# Reading a nanobody interface on a bacterial BFN domain

The target is a bacterial BFN domain-containing protein, possibly one domain of a longer chain. The binding site spans strands near its N-terminus, a neighbouring helix and a helical stretch near its C-terminus.

Target sequence: MYIQMKVAGLTLDSSSNTPVLLLRDEAEKHLVPIWIGIVEASAIATELEKIPIARPMTHDLIKSVVVALGATVERVEVTDLRDNTYYAAIHMRTAQGVHVIDARPSDAIALALRAGANIFVEERVIEKSTRGGESPHSGSSDKDKWTEFLESLDPEDFGKYKM

Starting nanobody (VHH): QVQLVESGGGVVQAGGSLRLSCAASGSIYSINIMAWYRQAPGNVRRLVAAIFVLDDRTNYEDSVRGRFTISRDNAENTVSLQMNSLKPEDTAIYYCNVERNIFGLGKRVNSWGQGTQVTVSS

The predicted pose of the binder on its target:
């Protein structure tokens, strides 16, 4: 069974320096974190923050091709999580019917955001994400993470940390 | 751009409690960390508490651990600091801070509130 979700945000897993896409249902009962690449995170962030882009990027181009061919992105689905790999599908409607296209969740969601399509997550993916909701890497100590946080501060904020 | 609006400061007797709140608006989708800092007169601004958006994990300055609780409300994009068992040493200007990542630019950006005064009298 699929649950409709929305992009709640894009954050950073500072222990691994890896972007994390956050999906949340409207009832706010579930949070699904999906670790993604920096390039894919950039594509999602650009649309989420409405960052002006001088030239169309890859996902903008994909949407333009879809529109030029008279097709519609009907919905996207995060369909499975197997061996730490997420699977997704793009449901695309054309004059000939609905085509189901295999995709990474990051690309499917980047397209969905641009196309205004709804995002769905299969219930088993939510269950697997909740049980494995720990950071994918926990080799850093709490002190290392605290240090990373402090180092992220802009020097122009001038807060000195010495006593 | 992120705008931060703080509230909840004031004057309280030692042993009392206050709750600070900070609402974030604007470019809120890429926030990594929400935090509270404080600056006592004649001192540098110091981290009091932080909360990570990914997993709501928290970290506290040793002097406030067990007395202060940082929390956030995802629906309202707010971070709060519950301050219990307040001491005169807690007197400071408290600042809300968010760190966000600009993935398209590979940068981390910090935004600050205007600060709210907390005064703990003996």
């Amino acid at each position: 069974m699929y649950i409709q979700m929305k992009v709640a945000g894009l954050t950073l897993d500072s222990s691994s320096n890896t972007p994390v896409l956050l999906l949340r249902d409207e009832a706010e009962k579930h949070l699904v974190p999906i670790w993604i690449g920096i390039v894919e995170a950039s594509a999602i962030a650009t649309e989420l923050e409405k960052i002006p882009i001088a030239r169309p990027m890859t996902h903008d181009l994909i949407k333009s091709v879809v529109v030029a061919l008279g097709a519609t992105v009907e919905r996207v689905e995060v369909t499975d999580l197997r061996d730490n790999t997420y699977y997704a599908a793009i449901h695309m409607r054309t004059a000939q019917g609905v085509h189901v296209i295999d995709a990474r969740p990051s690309d499917a969601i980047a397209l969905a955001l641009r196309a205004g399509a709804n995002i769905f997550v299969e219930e088993r993916v939510i269950e697997k994400s909740t049980r494995g909701g720990e950071s994918p890497h926990s080799g850093s100590s709490d002190k290392d993470k605290w240090t990373e946080f402090l180092e992220s501060l802009d020097p122009e904020d001038f807060g000195k940390y010495k006593m | 751009q992120v705008q931060l609006v703080e509230s909840g400061g004031g004057v309280v007797q030692a042993g009392g409690s206050l709750r600070l709140s900070c609402a974030a608006s604007g470019s809120i989708y890429s926030i990594n960390i929400m935090a509270w800092y404080r600056q006592a007169p004649g001192n540098v601004r110091r981290l009091v508490a932080a909360i990570f958006v990914l997993d709501d994990r928290t970290n506290y300055e040793d002097s406030v651990r067990g007395r202060f609780t940082i929390s956030r409300d995802n629906a309202e994009n707010t971070v709060s600091l519950q301050m219990n068992s307040l001491k005169p040493e807690d007197t400071a200007i408290y600042y809300c801070n968010v760190e966000r990542n600009i993935f398209g630019l590979g940068k981390r950006v910090n935004s600050w509130g205007q600060g709210t005064q907390v005064t703990v009298s003996s």

Numbering runs sequentially along each chain, without an antibody scheme. All structures and binding effects here are computed rather than measured, and may be mistaken. Each variant is built on and compared with the reference, the best design so far. Mutations always refer to the nanobody.

## CDR1 and CDR2 at the target's helices and strands

What does p.Ser30Lys/p.Ala50Phe do? Ser30 in CDR1 grazes the target's Leu10 and Glu49, while Ala50 in CDR2 rests against its Phe149.

Prediction: The pair destabilizes the complex and is dropped. Lys30 gains a salt bridge to target Glu49, and Phe50 reaches Lys145, Trp146 and Phe149, but nanobody Ser27 loses its hydrogen bond to Glu49. The added bulk may disturb neighbouring contacts, though neither mutation can be singled out.

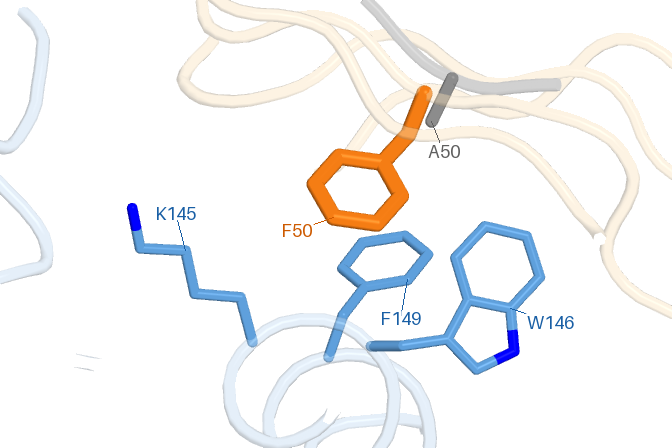
The p.Ala50Phe mutation beside Lys145, Trp146 and Phe149, with the old side chain gray, the new one orange and target residues blue. In every panel, a dashed line is a polar contact in that particular model; some don't hold up in repeat predictions, and the text doesn't count them.

How does p.Phe52Val/p.Asn59Gly fare in CDR2? Phe52 only brushes target Ser14, and Asn59 lies against Trp146.

Prediction: Stability is about the same, so the reference stays. The pose shifts, and Val52 meets target Trp146 and Phe149 while Gly59 retains little contact. The changes may offset each other.

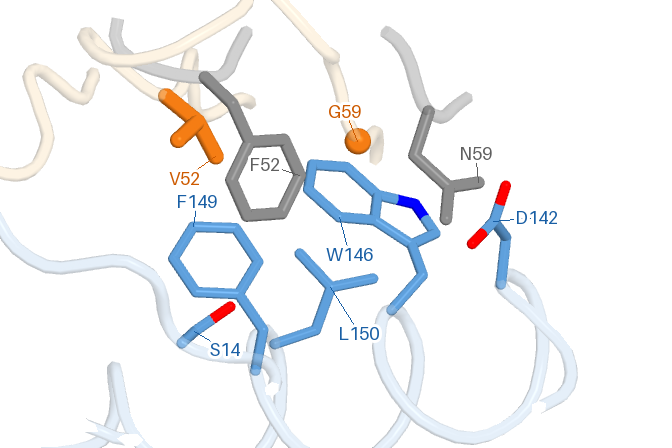
The p.Phe52Val/p.Asn59Gly mutations near target Ser14, Trp146 and Phe149.

What about p.Asn32Gln/p.Leu54Phe? Asn32 in CDR1 hydrogen-bonds to target Thr11 and the Leu12 backbone. Leu54 in CDR2 nestles against Thr11, Asp13 and Val20.

Prediction: A large loss follows, and the pair is discarded. No reliable binding pose emerges. Both side chains grow, so either might overrun a close fit against the strands.

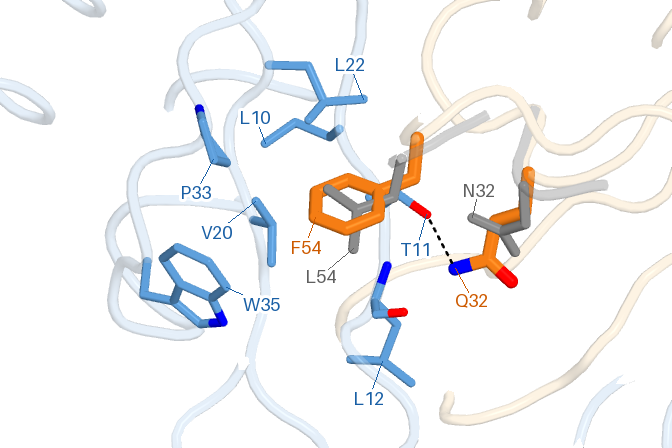
The p.Asn32Gln/p.Leu54Phe mutations near target Thr11, Leu12 and Val20.

## CDR3 and its neighbours

What happens with p.Phe103Leu/p.Arg108Asn in CDR3? Phe103 sits among target Leu10, Thr11, Pro19, Ile38, Ala41, Ser42 and Ala45. Arg108 hydrogen-bonds to Asn17.

Prediction: The complex is strongly destabilized, and the reference stands. The nanobody cannot be placed with confidence. Leucine may underfill the largely hydrophobic pocket, and asparagine lacks arginine's reach, but their effects cannot be separated.

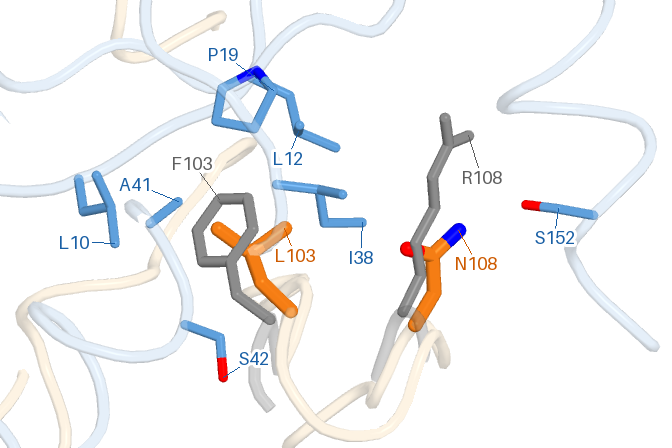
The p.Phe103Leu/p.Arg108Asn mutations with target Leu10, Pro19, Ile38 and Ala41.

Does p.Ile33Val/p.Asn97His matter? Ile33 in CDR1 leans on target Phe149, which Asn97 in CDR3 hardly reaches.

Prediction: The effect is roughly neutral, and neither mutation is kept. Val33 now meets target Leu150 and His97 meets Leu153, apparently trading one hydrophobic contact for others.

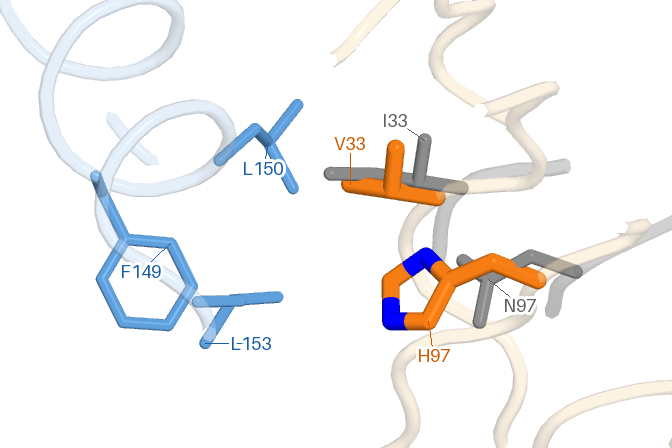
The p.Ile33Val/p.Asn97His mutations beside target Phe149, Leu150 and Leu153.

## Around the target's Lys145, Trp146 and Glu148

What follows from p.Arg57Ser/p.Gly104Asn? Arg57 in CDR2 lies against target Lys145, another positive residue. Gly104 in CDR3 skims Ser42.

Prediction: The pair stabilizes the complex and becomes the reference. Ser57 hydrogen-bonds to Lys145, while Asn104 remains marginal. Relief of charge repulsion is the likely reason, although the serine is not tested alone.

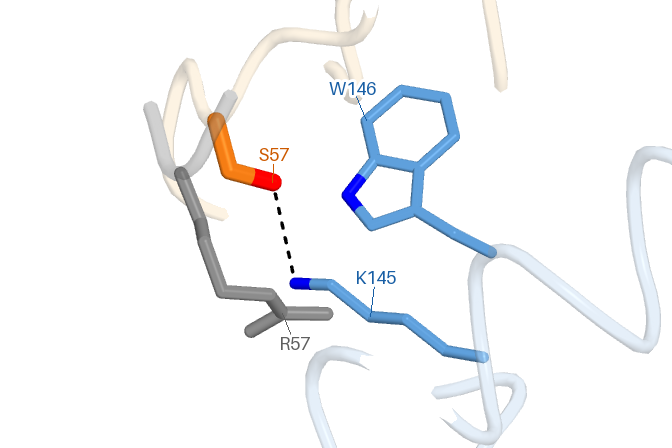
The p.Arg57Ser mutation beside target Lys145 and Trp146.

How does p.Ser30Thr/p.Phe52Ile compare? Ser30 lightly touches target Leu10, Ala45 and Glu49. In the current reference, Phe52 contacts Lys145 and Trp146.

Prediction: This is a gain, and both mutations carry forward. Thr30 hydrogen-bonds to target Glu49, Ile52 stays against Trp146, and nanobody Glu99 engages Phe149 and Ser152. A better-positioned hydroxyl, a more compact hydrophobic side chain, or both could be responsible.

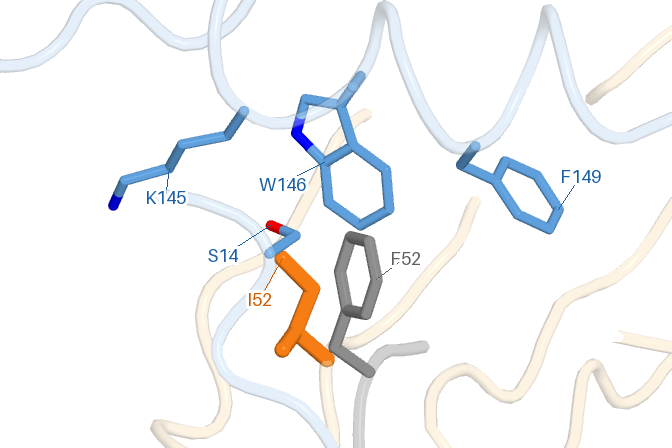
The p.Phe52Ile mutation near target Lys145, Trp146 and Phe149.

What does p.Arg108Lys do alone? Arg108 now lies along target Leu12 and Glu148, hydrogen-bonds to Asn17 and forms a salt bridge with Glu148.

Prediction: Stability hardly moves, and arginine stays. Lys108 keeps the charge but only a faint contact with Leu12, suggesting that arginine's specific bonds are dispensable.

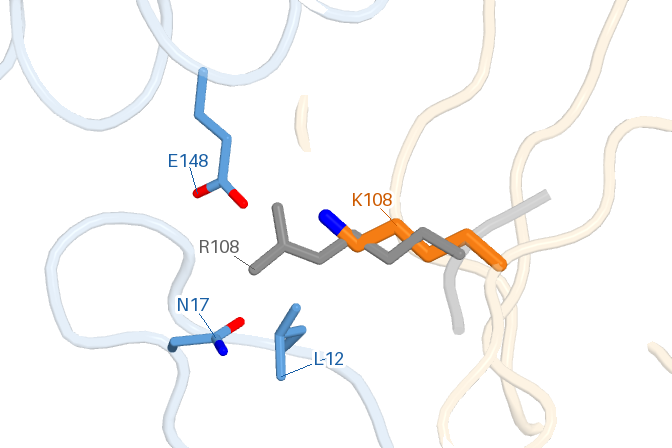
The p.Arg108Lys mutation with target Leu12, Asn17 and Glu148.

And p.Ile52Met, where isoleucine rests on target Trp146?

Prediction: There is no clear gain or loss, so Ile52 remains. Methionine touches both Lys145 and Trp146. This spot seems to accept more than one hydrophobic shape.

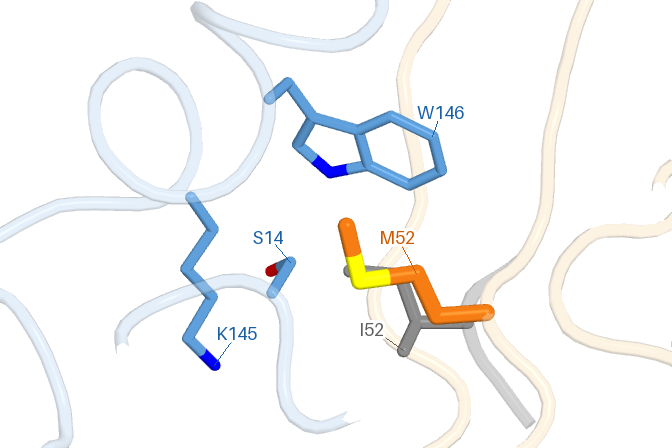
The p.Ile52Met mutation near target Ser14, Lys145 and Trp146.

## The strands around the target's Thr11

What comes of p.Ile52Asn/p.Leu54Ile? Ile52 contacts target Trp146, and Leu54 spans Thr11, Asp13 and Val20.

Prediction: The loss is large, and the variant is set aside. Asn52 still meets Trp146, but Ile54 reaches only Thr11, and two hydrogen bonds to the target disappear elsewhere. Isoleucine's branching may fit the strands poorly, or polar asparagine may be a poor partner for tryptophan.

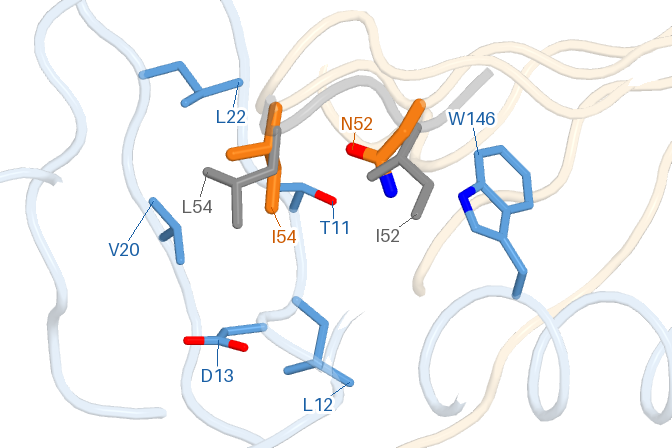
The p.Ile52Asn/p.Leu54Ile mutations with target Thr11, Asp13, Val20 and Trp146.

Does p.Ile31Met change anything? Ile31 in CDR1 hydrogen-bonds to target Thr11 through its backbone.

Prediction: The complex is about as stable as before, and the reference holds. Met31 makes the same bond, as one might expect when the side chain takes no part in it.

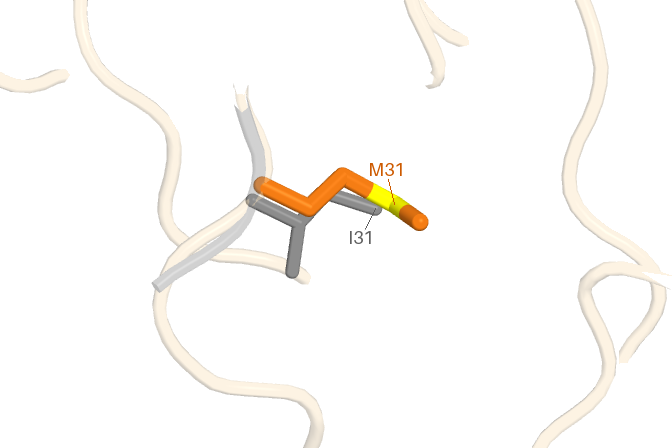
The p.Ile31Met mutation, with no target residue close enough to draw.

What about p.Ala50Met/p.Leu54Gly? Ala50 now touches target Trp146, while Leu54 covers Thr11, Asp13 and Val20.

Prediction: The pair greatly destabilizes the complex and is rejected. No dependable pose is found. Glycine removes the side chain that covers the strands, and methionine may crowd the helix, so either could contribute.

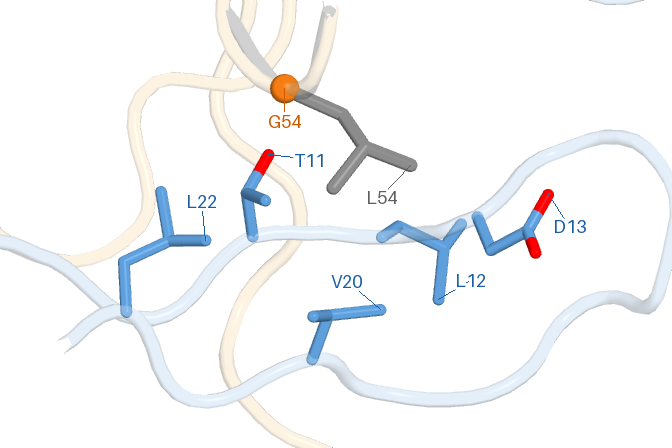
The p.Leu54Gly mutation, overlaid on the reference pose, near target Thr11, Asp13 and Val20.

## Loop edges near the target's Glu49, Trp146 and Leu12

How does p.Ser27Pro/p.Asn59Ser fare? Ser27 in CDR1 just reaches target Glu49, and Asn59 lies on Trp146.

Prediction: The result is essentially unchanged, and neither mutation is adopted. Pro27 settles against Glu49, and Ser59 preserves the Trp146 contact. Both positions appear tolerant.

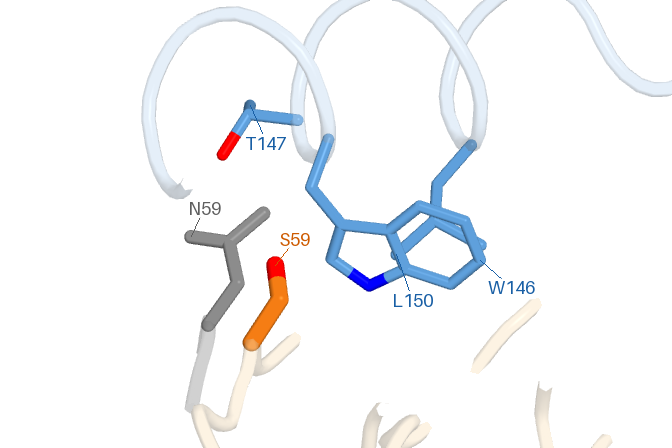
The p.Asn59Ser mutation beside target Trp146, Thr147 and Leu150.

What is the effect of p.Tyr29Met/p.Val109Phe? Tyr29 in CDR1 contacts target Leu48 and shares a backbone hydrogen bond with Leu10. Val109 in CDR3 has no consistent target contact.

Prediction: It is a loss, so the reference is retained. Met29 keeps both interactions and adds target Val7 and Ala8, while Phe109 finds no steady partner. Nanobody Arg108 loses its bond to Asn17, but so does the neutral p.Arg108Lys variant. The contacts offer no clear explanation.

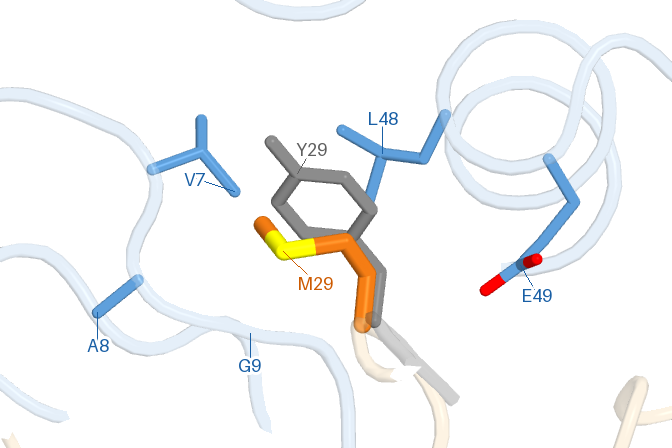
The p.Tyr29Met mutation with target Val7, Ala8, Leu48 and Glu49.

What does p.Asn101Val do? Asn101 in CDR3 makes only glancing contact with target Thr11 and Leu12.

Prediction: It stabilizes the complex and is kept. Val101 itself just grazes Leu12, while nanobody Tyr29 regains contact with Gly9. Valine might favor a suitable loop shape, but direct contacts do not explain the gain.

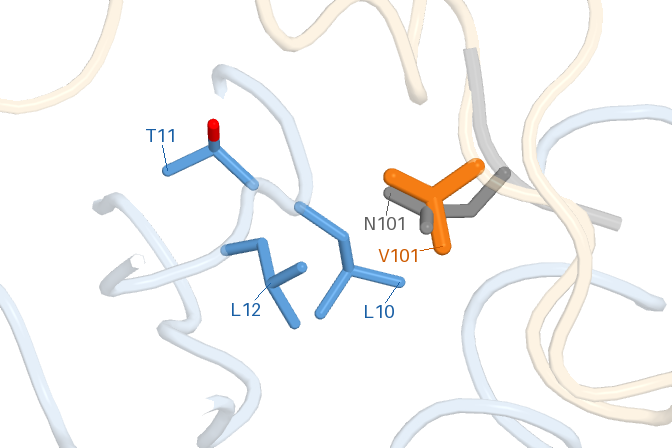
The p.Asn101Val mutation near target Leu10, Thr11 and Leu12.

## The assembled interface

The best design carries p.Ser30Thr/p.Phe52Ile/p.Arg57Ser/p.Asn101Val/p.Gly104Asn. It is predicted to form a far more stable complex than the starting nanobody, with a confidently modelled interface.

Final sequence: QVQLVESGGGVVQAGGSLRLSCAASGSIYTINIMAWYRQAPGNVRRLVAAIIVLDDSTNYEDSVRGRFTISRDNAENTVSLQMNSLKPEDTAIYYCNVERVIFNLGKRVNSWGQGTQVTVSS

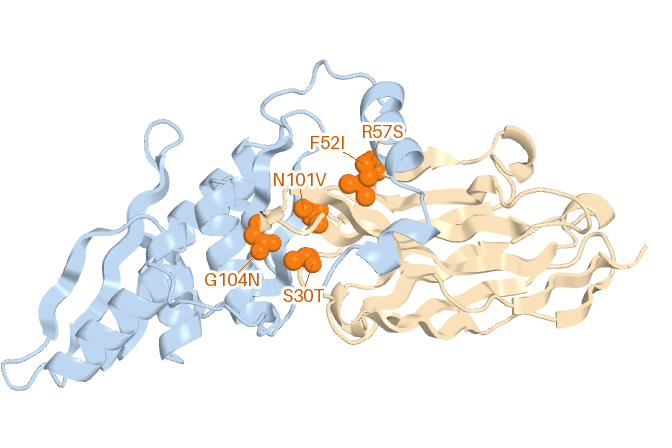
The whole final complex, with the target pale blue, the nanobody pale orange and side chains that differ from the start as orange spheres.

## What this target wants from a binder

The predictions favor preserving the nanobody's grip on the strands and adjoining helix: aromatic Phe103 in the pocket by target Pro19 and Ile38, Leu54 over Thr11, Asp13 and Val20, Asn32 bonded to Thr11 and Leu12, and Tyr29 against Leu48. Every variant altering these residues brings a predicted loss, although each also carries a second mutation.

Against target Lys145 and Trp146, they favor a small residue at nanobody position 50, a hydrophobic isoleucine or methionine at 52, and a small polar residue at 57. In the final model, nanobody Asp55 also forms a salt bridge with Lys145. Threonine suits position 30 near target Glu49, and valine at 101 is the only gain isolated by a single mutation. Nanobody positions 27, 31, 33, 59 and 97 tolerate the replacements tried, and 108 accepts either arginine or lysine.

The predictions argue against positive charge beside target Lys145, bulk at nanobody position 50 and reshaping Leu54. They also caution against chasing contacts for their own sake, since a variant can add them and still be predicted to destabilize the complex.